Biochemist: The target is 4'-phosphopantetheinyl transferase from *Dichomitus squalens*, and the binder is an antibody Fv with a heavy chain (HC) and a light chain (LC).
Target sequence: MGILGIGVDLLHVPRIVRLIDGKTADRFARRILSEKEHLAWNAIPLADHARRAKYLAVRWSIKEAAYKAVFPLRPTWKNFTYHSLSADGQRKPWLEYHSDAPGRNLGKIHASVSHDADYVYTTVLVEAP
Starting Fv: VH: EVQLVESGGGLVQPGGSLRLSCAASGFTEEDPNTSWVRQAPGKGLEWVSVIYDSEGGEYADSVKGRFTISRHNSKNTLYLQMNSLRAEDTAVYYCARPSSDDLVWGQGTTVTVSS VL: DIVMTQSPSFLSASVGDRVTITCRASQGVFKLFLAWYQQKPGKAPKLLIYAAKKRASGVPSRFSGSGSGTEFTLTISSLQPEDFATYYCQQTNFNNIMTFGQGTKLEIK

Computed backbone of the complex, before any changes:
């Protein structure tokens, strides 16, 4: 088993809040979220601004880490869907890859997300196909 | 219509324990972030704890290590287990939960810690 | 930890008056996470303003909010009898930890 690459990203969450403050949140969300993720984001109550902002921050950071892990393949934001911990706690979070072209296969993807204070730290390791 | 109802308050001696409940109805969201906020007699509002949809939560420094927030398996009932109670924990305890463009509050349950 | 300080702590005013309540944060807070609440005796708080300036559902247009950074204001343009209450500013951080101001009690003159 070989490793295609590893990527890490450290994100200061206020950076995302500045991007989405005012009227730009939906445009930003449409750009970085897969269809499934966008549906879930829209289901978060509008009044839960912290959860809405953190949802975007985590998905942005993990996809940045994934991009770095597989460079120079240059996947798009839409090539990934991040699945958080299952409702019953039995399945760890994972990152799904959606290939949009022949020959762009990845091996198993390992992902981890950590939070502390205003920061999100993400790590992605991708196995060779 | 959405509704939150707190219960489990009462009179307890210092060092004692009490478990508060917050029953939710009418909400359509799964696993929302729900908070406990308290208000001592004649005082302002003080955040106590929050539980996340992914398990886990955060606590105010004043209650950390003594209080535990948790959720019933059905996820329509939130609990606050309060141990090693002190006189300064005397307050009305509210639960609060986001819904649409509002933060929904219960009516509160009163906890009195007195010998 | 962030501290939210309101001024004034008490305010006496007449029906029809314009009043302004100020909330100062010990460090910068985002407009998106800044809210104002109204509380009447024996009742739970009621959300008035969220995202610093947006009125919650059913809140009259005489209530308005403004501000950014470390200073935010709640303005009531023409007081009505039902507006005499205690008002709280509140911020939420990215982990849904809330911090409230100490409150401003608005009393009838």
């Amino acid at each position: 088993m070989g490793i295609l690459g590893i990527g890490v990203d450290l994100l200061h969450v206020p950076r995302i809040v500045r991007l989405i403050d005012g009227k730009t949140a939906d445009r930003f969300a449409r750009r970085i979220l897969s269809e499934k993720e966008h549906l879930a984001w829209n289901a978060i109550p509008l009044a839960d601004h912290a959860r809405r902002a953190k949802y975007l921050a985590v998905r942005w950071s993990i996809k940045e880490a994934a991009y770095k892990a597989v460079f120079p393949l240059r996947p798009t934001w839409k090539n990934f869907t991040y699945h958080s911990l299952s409702a019953d706690g039995q399945r760890k979070p994972w990152l799904e890859y959606h290939s949009d072209a022949p020959g762009r296969n990845l091996g198993k993807i390992h992902a981890s997300v950590s939070h502390d204070a205003d920061y999100v730290y993400t790590t992605v390791l991708v196995e060779a196909p | 219509e959405v509704q939150l109802v707190e219960s489990g308050g009462g009179l307890v001696q210092p060092g004692g324990s009490l478990r508060l409940s917050c029953a939710a109805s009418g909400f359509t969201e799964e696993d929302p972030n729900t908070s406990w906020v308290r208000q001592a007699p004649g005082k302002g509002l003080e955040w106590v704890s929050v539980i996340y949809d992914s398990e886990g939560g955060e606590y105010a420094d004043s209650v950390k290590g003594r209080f535990t927030i948790s959720r019933h398996n059905s996820k329509n009932t939130l609990y606050l287990q309060m141990n090693s109670l002190r006189a300064e924990d005397t307050a009305v305890y509210y639960c609060a939960r986001p819904s649409s463009d509002d933060l929904v509050w219960g009516q509160g349950t009163t906890v009195t810690v007195s010998s | 930890d962030i501290v939210m300080t309101q001024s004034p702590s008490f305010l006496s005013a007449s029906v029809g008056d314009r009043v302004t309540i100020t909330c100062r944060a010990s460090q910068g807070v985002f407009k998106l996470f800044l809210a104002w609440y109204q509380q009447k005796p024996g009742k739970a708080p009621k959300l008035l303003i969220y995202a610093a300036k947006k009125r919650a559902s059913g809140v009259p247009s005489r209530f308005s909010g403004s501000g950014s950074g470390t200073e935010f204001t709640l303005t009531i343009s023409s007081l009505q009898p039902e507006d005499f209450a205690t008002y709280y500013c509140q911020q939420t951080n990215f982990n849904n930890i809330m911090t409230f101001g100490q409150g401003t009690k608005l009393e009838i003159k």
Every structure and every verdict on binding here comes from computation; nothing has been measured at the bench. With residues counted straight along each chain, round one is LC Tyr50→His, in the framework just before CDR-L2. What does Tyr50 touch?

Structural biologist: Nothing we can name, because the starting Fv has no pose the model trusts. With the mutation, it is a far better predicted binder, and LC His50 becomes part of the template. The new model places His50 in a hydrogen bond with the target's His49. A plausible reason is that histidine offers a compact polar ring where tyrosine is bulkier, though without a reliable starting pose the comparison is loose.

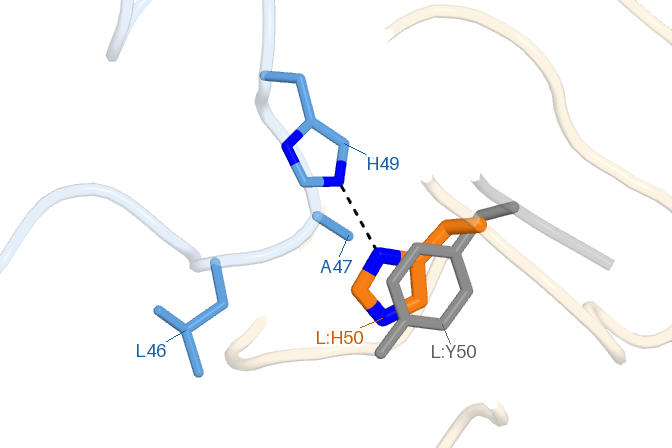
Close-up of LC Tyr50→His, with the old side chain in gray, the new one in orange and the target's Leu46, Ala47 and His49 in blue. Here and below, any dashes link polar atoms that lie close in one sampled model; a bond that most other predictions lack is treated as absent in the text.

Biochemist: Next is HC Ser100→Asn in CDR-H3. Ser100 pairs backbone to backbone with the target's Leu46 and Ala47. Does the larger amide side chain matter?

Structural biologist: Hardly at all: the mutation is predicted to be harmless, with affinity about level, and the template keeps Ser100. Asn100 makes the same backbone hydrogen bonds to Leu46 and Ala47. Since the backbone does the work, the side chain probably has little say.

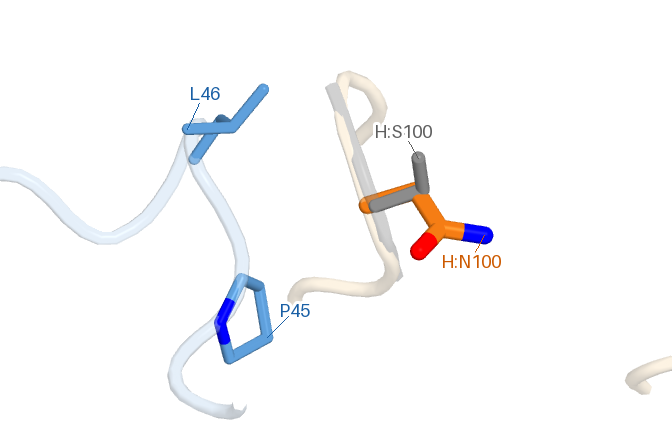
Close-up of HC Ser100→Asn, with the target's Pro45 and Leu46.

Biochemist: Round three makes two light-chain mutations together: Phe30→Leu in CDR-L1 and His50→Tyr. In the template, Phe30 lies against the target's Pro14, Val17 and Arg18, while His50 hydrogen-bonds to His49.

Structural biologist: The pair is predicted to be very harmful, so the template stays put. The model no longer settles on a trustworthy pose, which leaves no new contacts to read. Returning position 50 to tyrosine removes the histidine that came with the large predicted gain in round one, so that is a likely contributor. The share owed to Leu30 can't be separated.

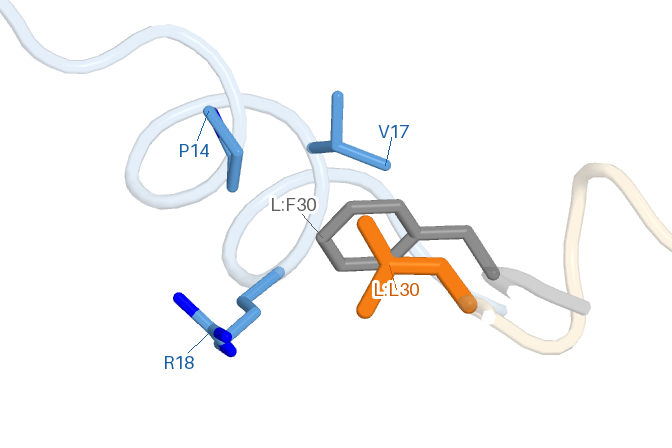
Close-up of LC Phe30→Leu, with the target's Pro14, Val17 and Arg18.

Biochemist: Then LC His50→Met, on its own. This swaps the hydrogen bond to the target's His49 for a flexible, greasy side chain.

Structural biologist: Met50 is expected to reduce affinity, and His50 remains. The methionine rests on the target's Ala47, but the bond to His49 is gone, and LC Leu32 loses its contact with the target's Ile20. Methionine can't replace histidine's polar interaction, which probably explains at least part of the drop.

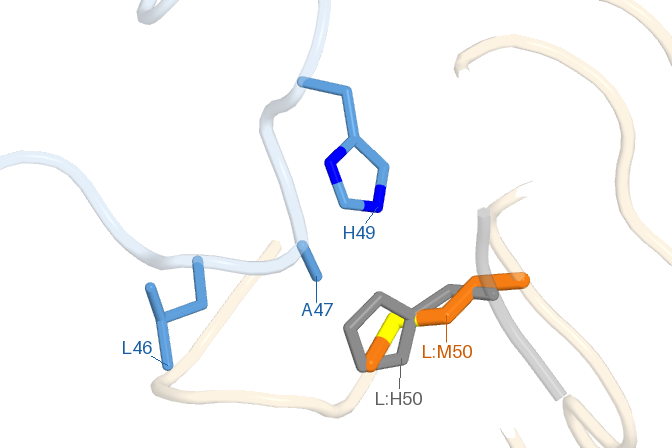
Close-up of LC His50→Met, with the target's Leu46, Ala47 and His49.

Biochemist: Over to CDR-H1, with HC Asn33→Ala. Asn33 has only marginal contact with the target's Asp48 and Arg51. Is its amide needed?

Structural biologist: Apparently not. Predicted affinity is essentially unchanged, and the template still carries Asn33. Ala33 makes the same slight contact with Asp48 and Arg51, so trimming a side chain that was contributing little plausibly costs little.

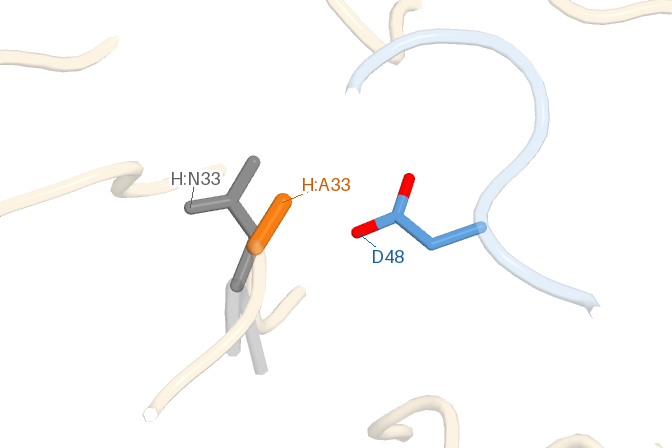
Close-up of HC Asn33→Ala, with the target's Asp48.

Biochemist: Now HC Pro98→Lys in CDR-H3. Pro98 sits against the target's Pro45 and Asp48, so a positive charge would face an acid.

Structural biologist: Even so, the lysine variant is predicted to bind more weakly, and Pro98 stays. Lys98 does form a salt bridge with Asp48 and still touches Pro45, while HC Asp31 picks up a contact with Pro45. The contacts alone don't explain the loss. One possibility is that holding a long, flexible, charged side chain in place costs more than the salt bridge returns.

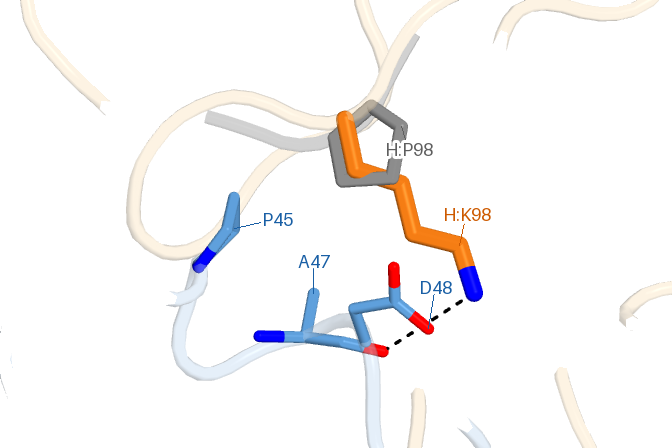
Close-up of HC Pro98→Lys, with the target's Pro45, Ala47 and Asp48.

Biochemist: Round seven brings back HC Ser100→Asn and pairs it with LC Phe94→Ile in CDR-L3. Ser100 makes its backbone bonds to the target's Leu46 and Ala47. Phe94 covers Val13, Pro14, Val17 and Asp118, and its backbone bonds to Lys54.

Structural biologist: Together they give a better predicted binder, and both enter the template. Asn100 keeps the same backbone pairing. Ile94 gives up Pro14, Val17 and the backbone bond, but packs on Val13, Ala50, Lys54 and Asp118. Beside it, the side chain of LC Asn95 now hydrogen-bonds to the backbone of the target's Ala117. Asn100 was neutral alone in the earlier template, so Ile94 is the likelier source, perhaps because a smaller side chain suits this spot. The pair was not separated here, though.

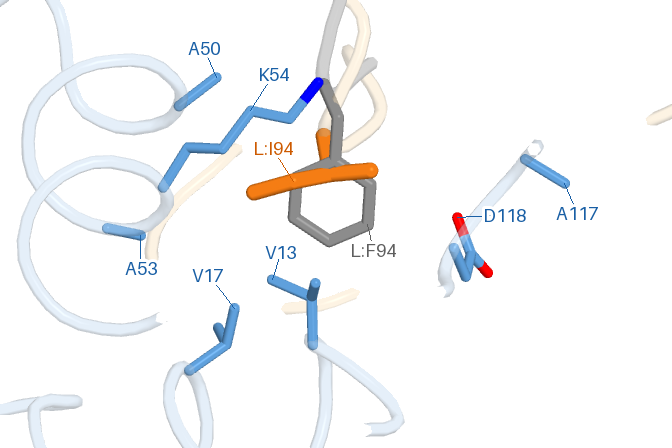
Close-up of LC Phe94→Ile, with the target's Val13, Val17, Ala50, Ala53, Lys54, Ala117 and Asp118.

Biochemist: From that template, HC Asp101→Tyr, also in CDR-H3. Asp101 lies against the target's Leu46. Would an aromatic ring cover that leucine better?

Structural biologist: The model says no, and strongly: affinity is expected to fall a long way, so Asp101 is retained. Tyr101 still packs on Leu46, yet the damage shows up on the light chain. Ile94 loses Ala50 and Lys54, and Asn95 loses its bond to Ala117. The much larger side chain may disturb how the Fv sits, but that is only an inference.

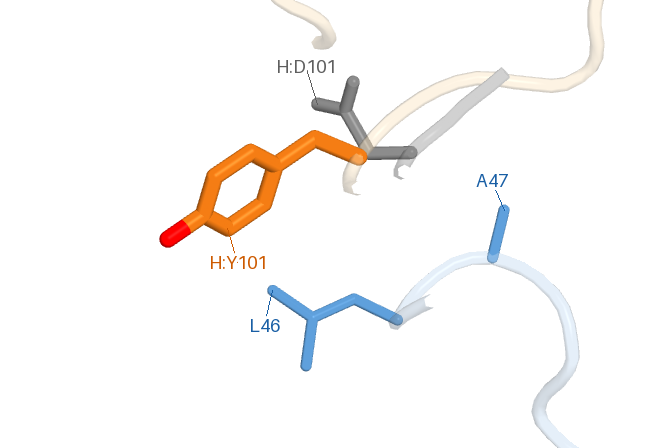
Close-up of HC Asp101→Tyr, with the target's Leu46 and Ala47.

Biochemist: Back to position 98, this time HC Pro98→His. The proline still touches the target's Pro45 and Asp48, and lysine has already been tried here.

Structural biologist: Histidine is predicted to be helpful, and His98 joins the template. It keeps Pro45 and Asp48, adds Ala47, and its side chain hydrogen-bonds to the Ala47 backbone. A ring that can both pack and hydrogen-bond probably suits this spot better than proline, which has no polar side chain to offer.

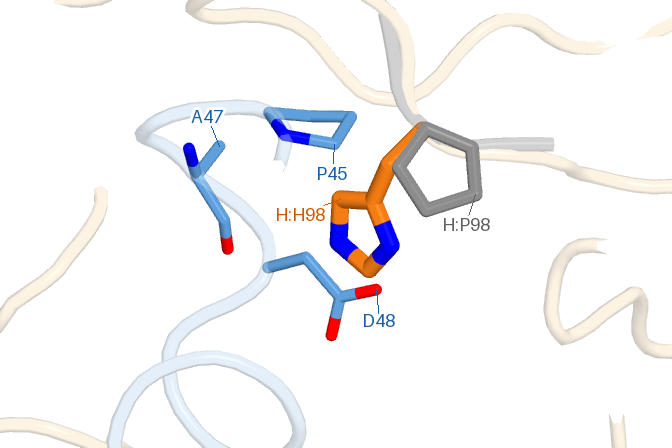
Close-up of HC Pro98→His, with the target's Pro45, Ala47 and Asp48.

Biochemist: LC Phe30→Arg comes next. Phe30 now covers the target's Pro14, Val17, Arg18 and Asp21. Arginine could pair with that aspartate.

Structural biologist: It does pair with Asp21, but the variant is still a poorer predicted binder, and Phe30 holds its place. Arg30 touches Val17 and Arg18 but drops Pro14. The salt bridge seems not to repay the lost aromatic surface, and having the target's own Arg18 close by may make another positive charge less welcome.

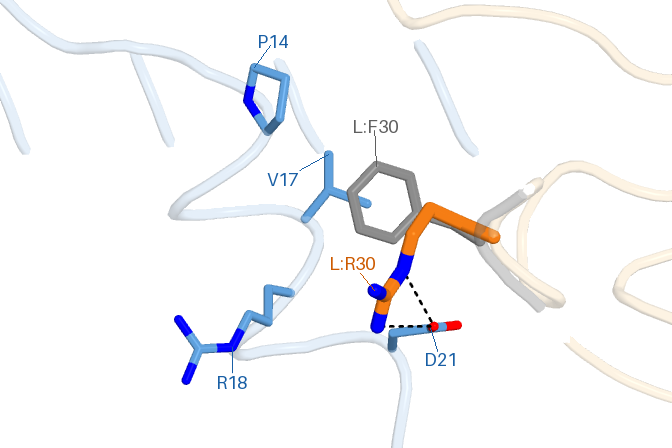
Close-up of LC Phe30→Arg, with the target's Pro14, Val17, Arg18 and Asp21.

Biochemist: HC Asn33 again, now to Trp. It barely reaches the target's Arg51, so there seems to be room to gain contact.

Structural biologist: Contact is gained, but predicted affinity stays about where it was, and the template keeps Asn33. Trp33 spreads over Ala50, Arg51 and Lys54. The extra surface may be offset by the cost of ordering or burying a large side chain, though the contacts don't settle that.

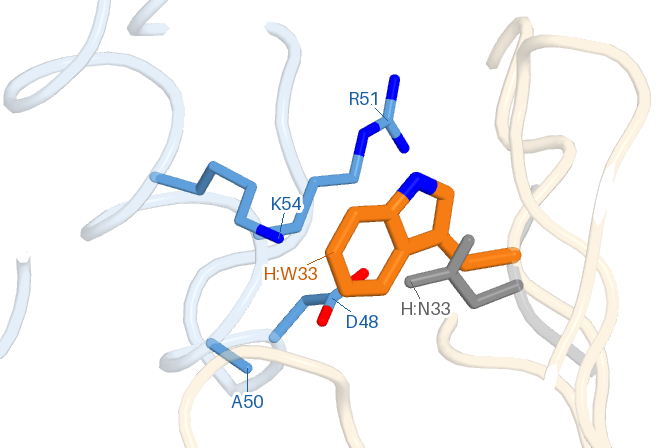
Close-up of HC Asn33→Trp, with the target's Asp48, Ala50, Arg51 and Lys54.

Biochemist: Another double: HC His98→Arg with LC Leu32→Tyr. His98 packs on the target's Pro45, Ala47 and Asp48 and bonds to the Ala47 backbone. Leu32, in CDR-L1, packs on Ile20, Asp21 and His49, and its own backbone bonds to Asp21.

Structural biologist: The combination is predicted to bind much more weakly, so neither mutation is kept. No dependable pose comes out, hence no new contacts. Both sites were well engaged, and both replacements are larger, so either could be at fault; this round can't say which.

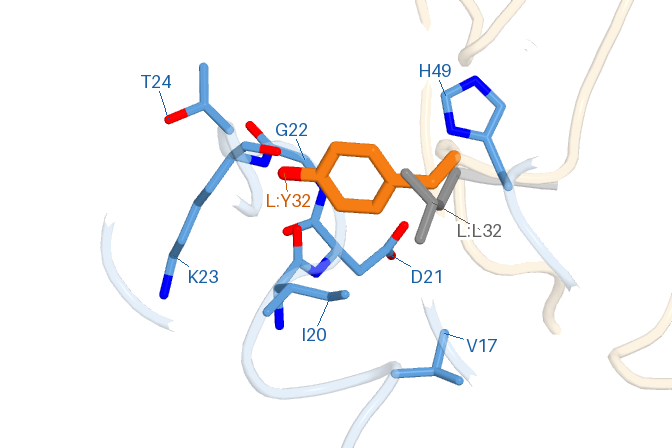
Close-up of LC Leu32→Tyr, the variant laid onto the earlier design's pose, with the target's Val17, Ile20, Asp21, Gly22, Lys23, Thr24 and His49.

Biochemist: LC Ile94→Leu is about as gentle as a mutation gets: same atoms, different branching. Ile94 touches the target's Val13, Ala50, Lys54 and Asp118.

Structural biologist: Gentle on paper, yet predicted to be harmful, so Ile94 stays. Leu94 trades Ala50 for Pro14 and keeps the other three. Farther away, HC Glu29 loses its salt bridge with Arg51, LC Phe30 its contact with Asp21, and LC His50 its packing on His49. Since the two side chains are equally greasy, shape is the likely difference.

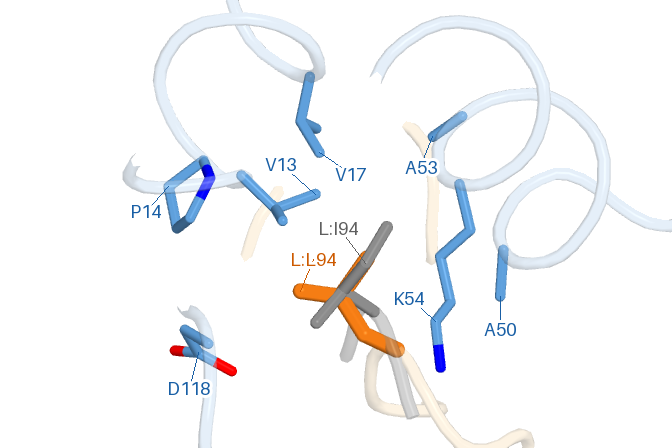
Close-up of LC Ile94→Leu, with the target's Val13, Pro14, Val17, Ala50, Ala53, Lys54 and Asp118.

Biochemist: And HC His98→Trp? The histidine packs on the target's Pro45, Ala47 and Asp48 and bonds to the Ala47 backbone. Tryptophan offers a bigger ring.

Structural biologist: Weaker binding is the prediction, and His98 remains. Trp98 touches the same three residues but lacks the hydrogen bond to Ala47, and LC His50 no longer packs on His49. Extra aromatic bulk seems a poor substitute for that polar contact.

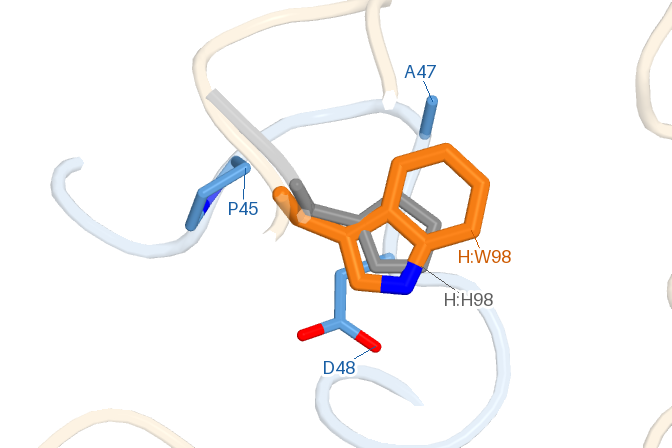
Close-up of HC His98→Trp, with the target's Pro45, Ala47 and Asp48.

Biochemist: So which design finishes as the best?

Structural biologist: The template from the Pro98→His round. It carries HC Pro98→His and Ser100→Asn with LC Tyr50→His and Phe94→Ile, and is predicted to bind far more tightly than the starting Fv.
Final Fv: VH: EVQLVESGGGLVQPGGSLRLSCAASGFTEEDPNTSWVRQAPGKGLEWVSVIYDSEGGEYADSVKGRFTISRHNSKNTLYLQMNSLRAEDTAVYYCARHSNDDLVWGQGTTVTVSS VL: DIVMTQSPSFLSASVGDRVTITCRASQGVFKLFLAWYQQKPGKAPKLLIHAAKKRASGVPSRFSGSGSGTEFTLTISSLQPEDFATYYCQQTNINNIMTFGQGTKLEIK

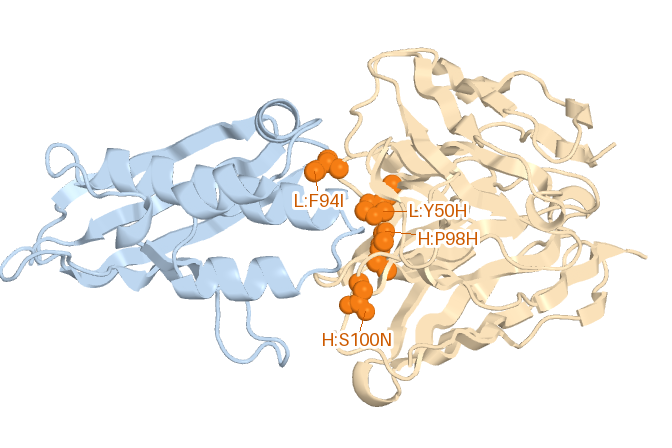
The whole final complex, with the target in pale blue, the binder in pale orange and the side chains that differ from the start as orange spheres.

Biochemist: What does this target want from a binder, then?

Structural biologist: The predictions favor small polar rings at two places: LC His50 facing the target's His49, and HC His98 over Pro45, Ala47 and Asp48. Methionine at the first, and lysine or tryptophan at the second, all score as poorer choices. LC94 favors isoleucine over leucine, and probably over phenylalanine, against Val13, Ala50, Lys54 and Asp118. LC30 favors phenylalanine over arginine on the Pro14, Val17 and Arg18 surface; leucine there was never judged alone.

Biochemist: And the remaining positions?

Structural biologist: LC Leu32 is well placed on Ile20, Asp21 and His49, but its tyrosine swap came with another mutation, so its importance is unproven. HC Glu29 reaches Arg51 through a salt bridge, also untested directly. HC100 works through its backbone and accepts serine or asparagine, while HC33 tolerates alanine, asparagine or tryptophan. HC101 is best left as aspartate rather than tyrosine.

Biochemist: What should a designer avoid?

Structural biologist: Counting contacts as if they were affinity. In these predictions, new salt bridges to Asp48 and Asp21 don't rescue the lysine or arginine that makes them, and added aromatic bulk brings no gain at HC33, HC98 or HC101. The safer course is to keep the polar contacts at His49 and Ala47 and fit compact, greasy side chains around them.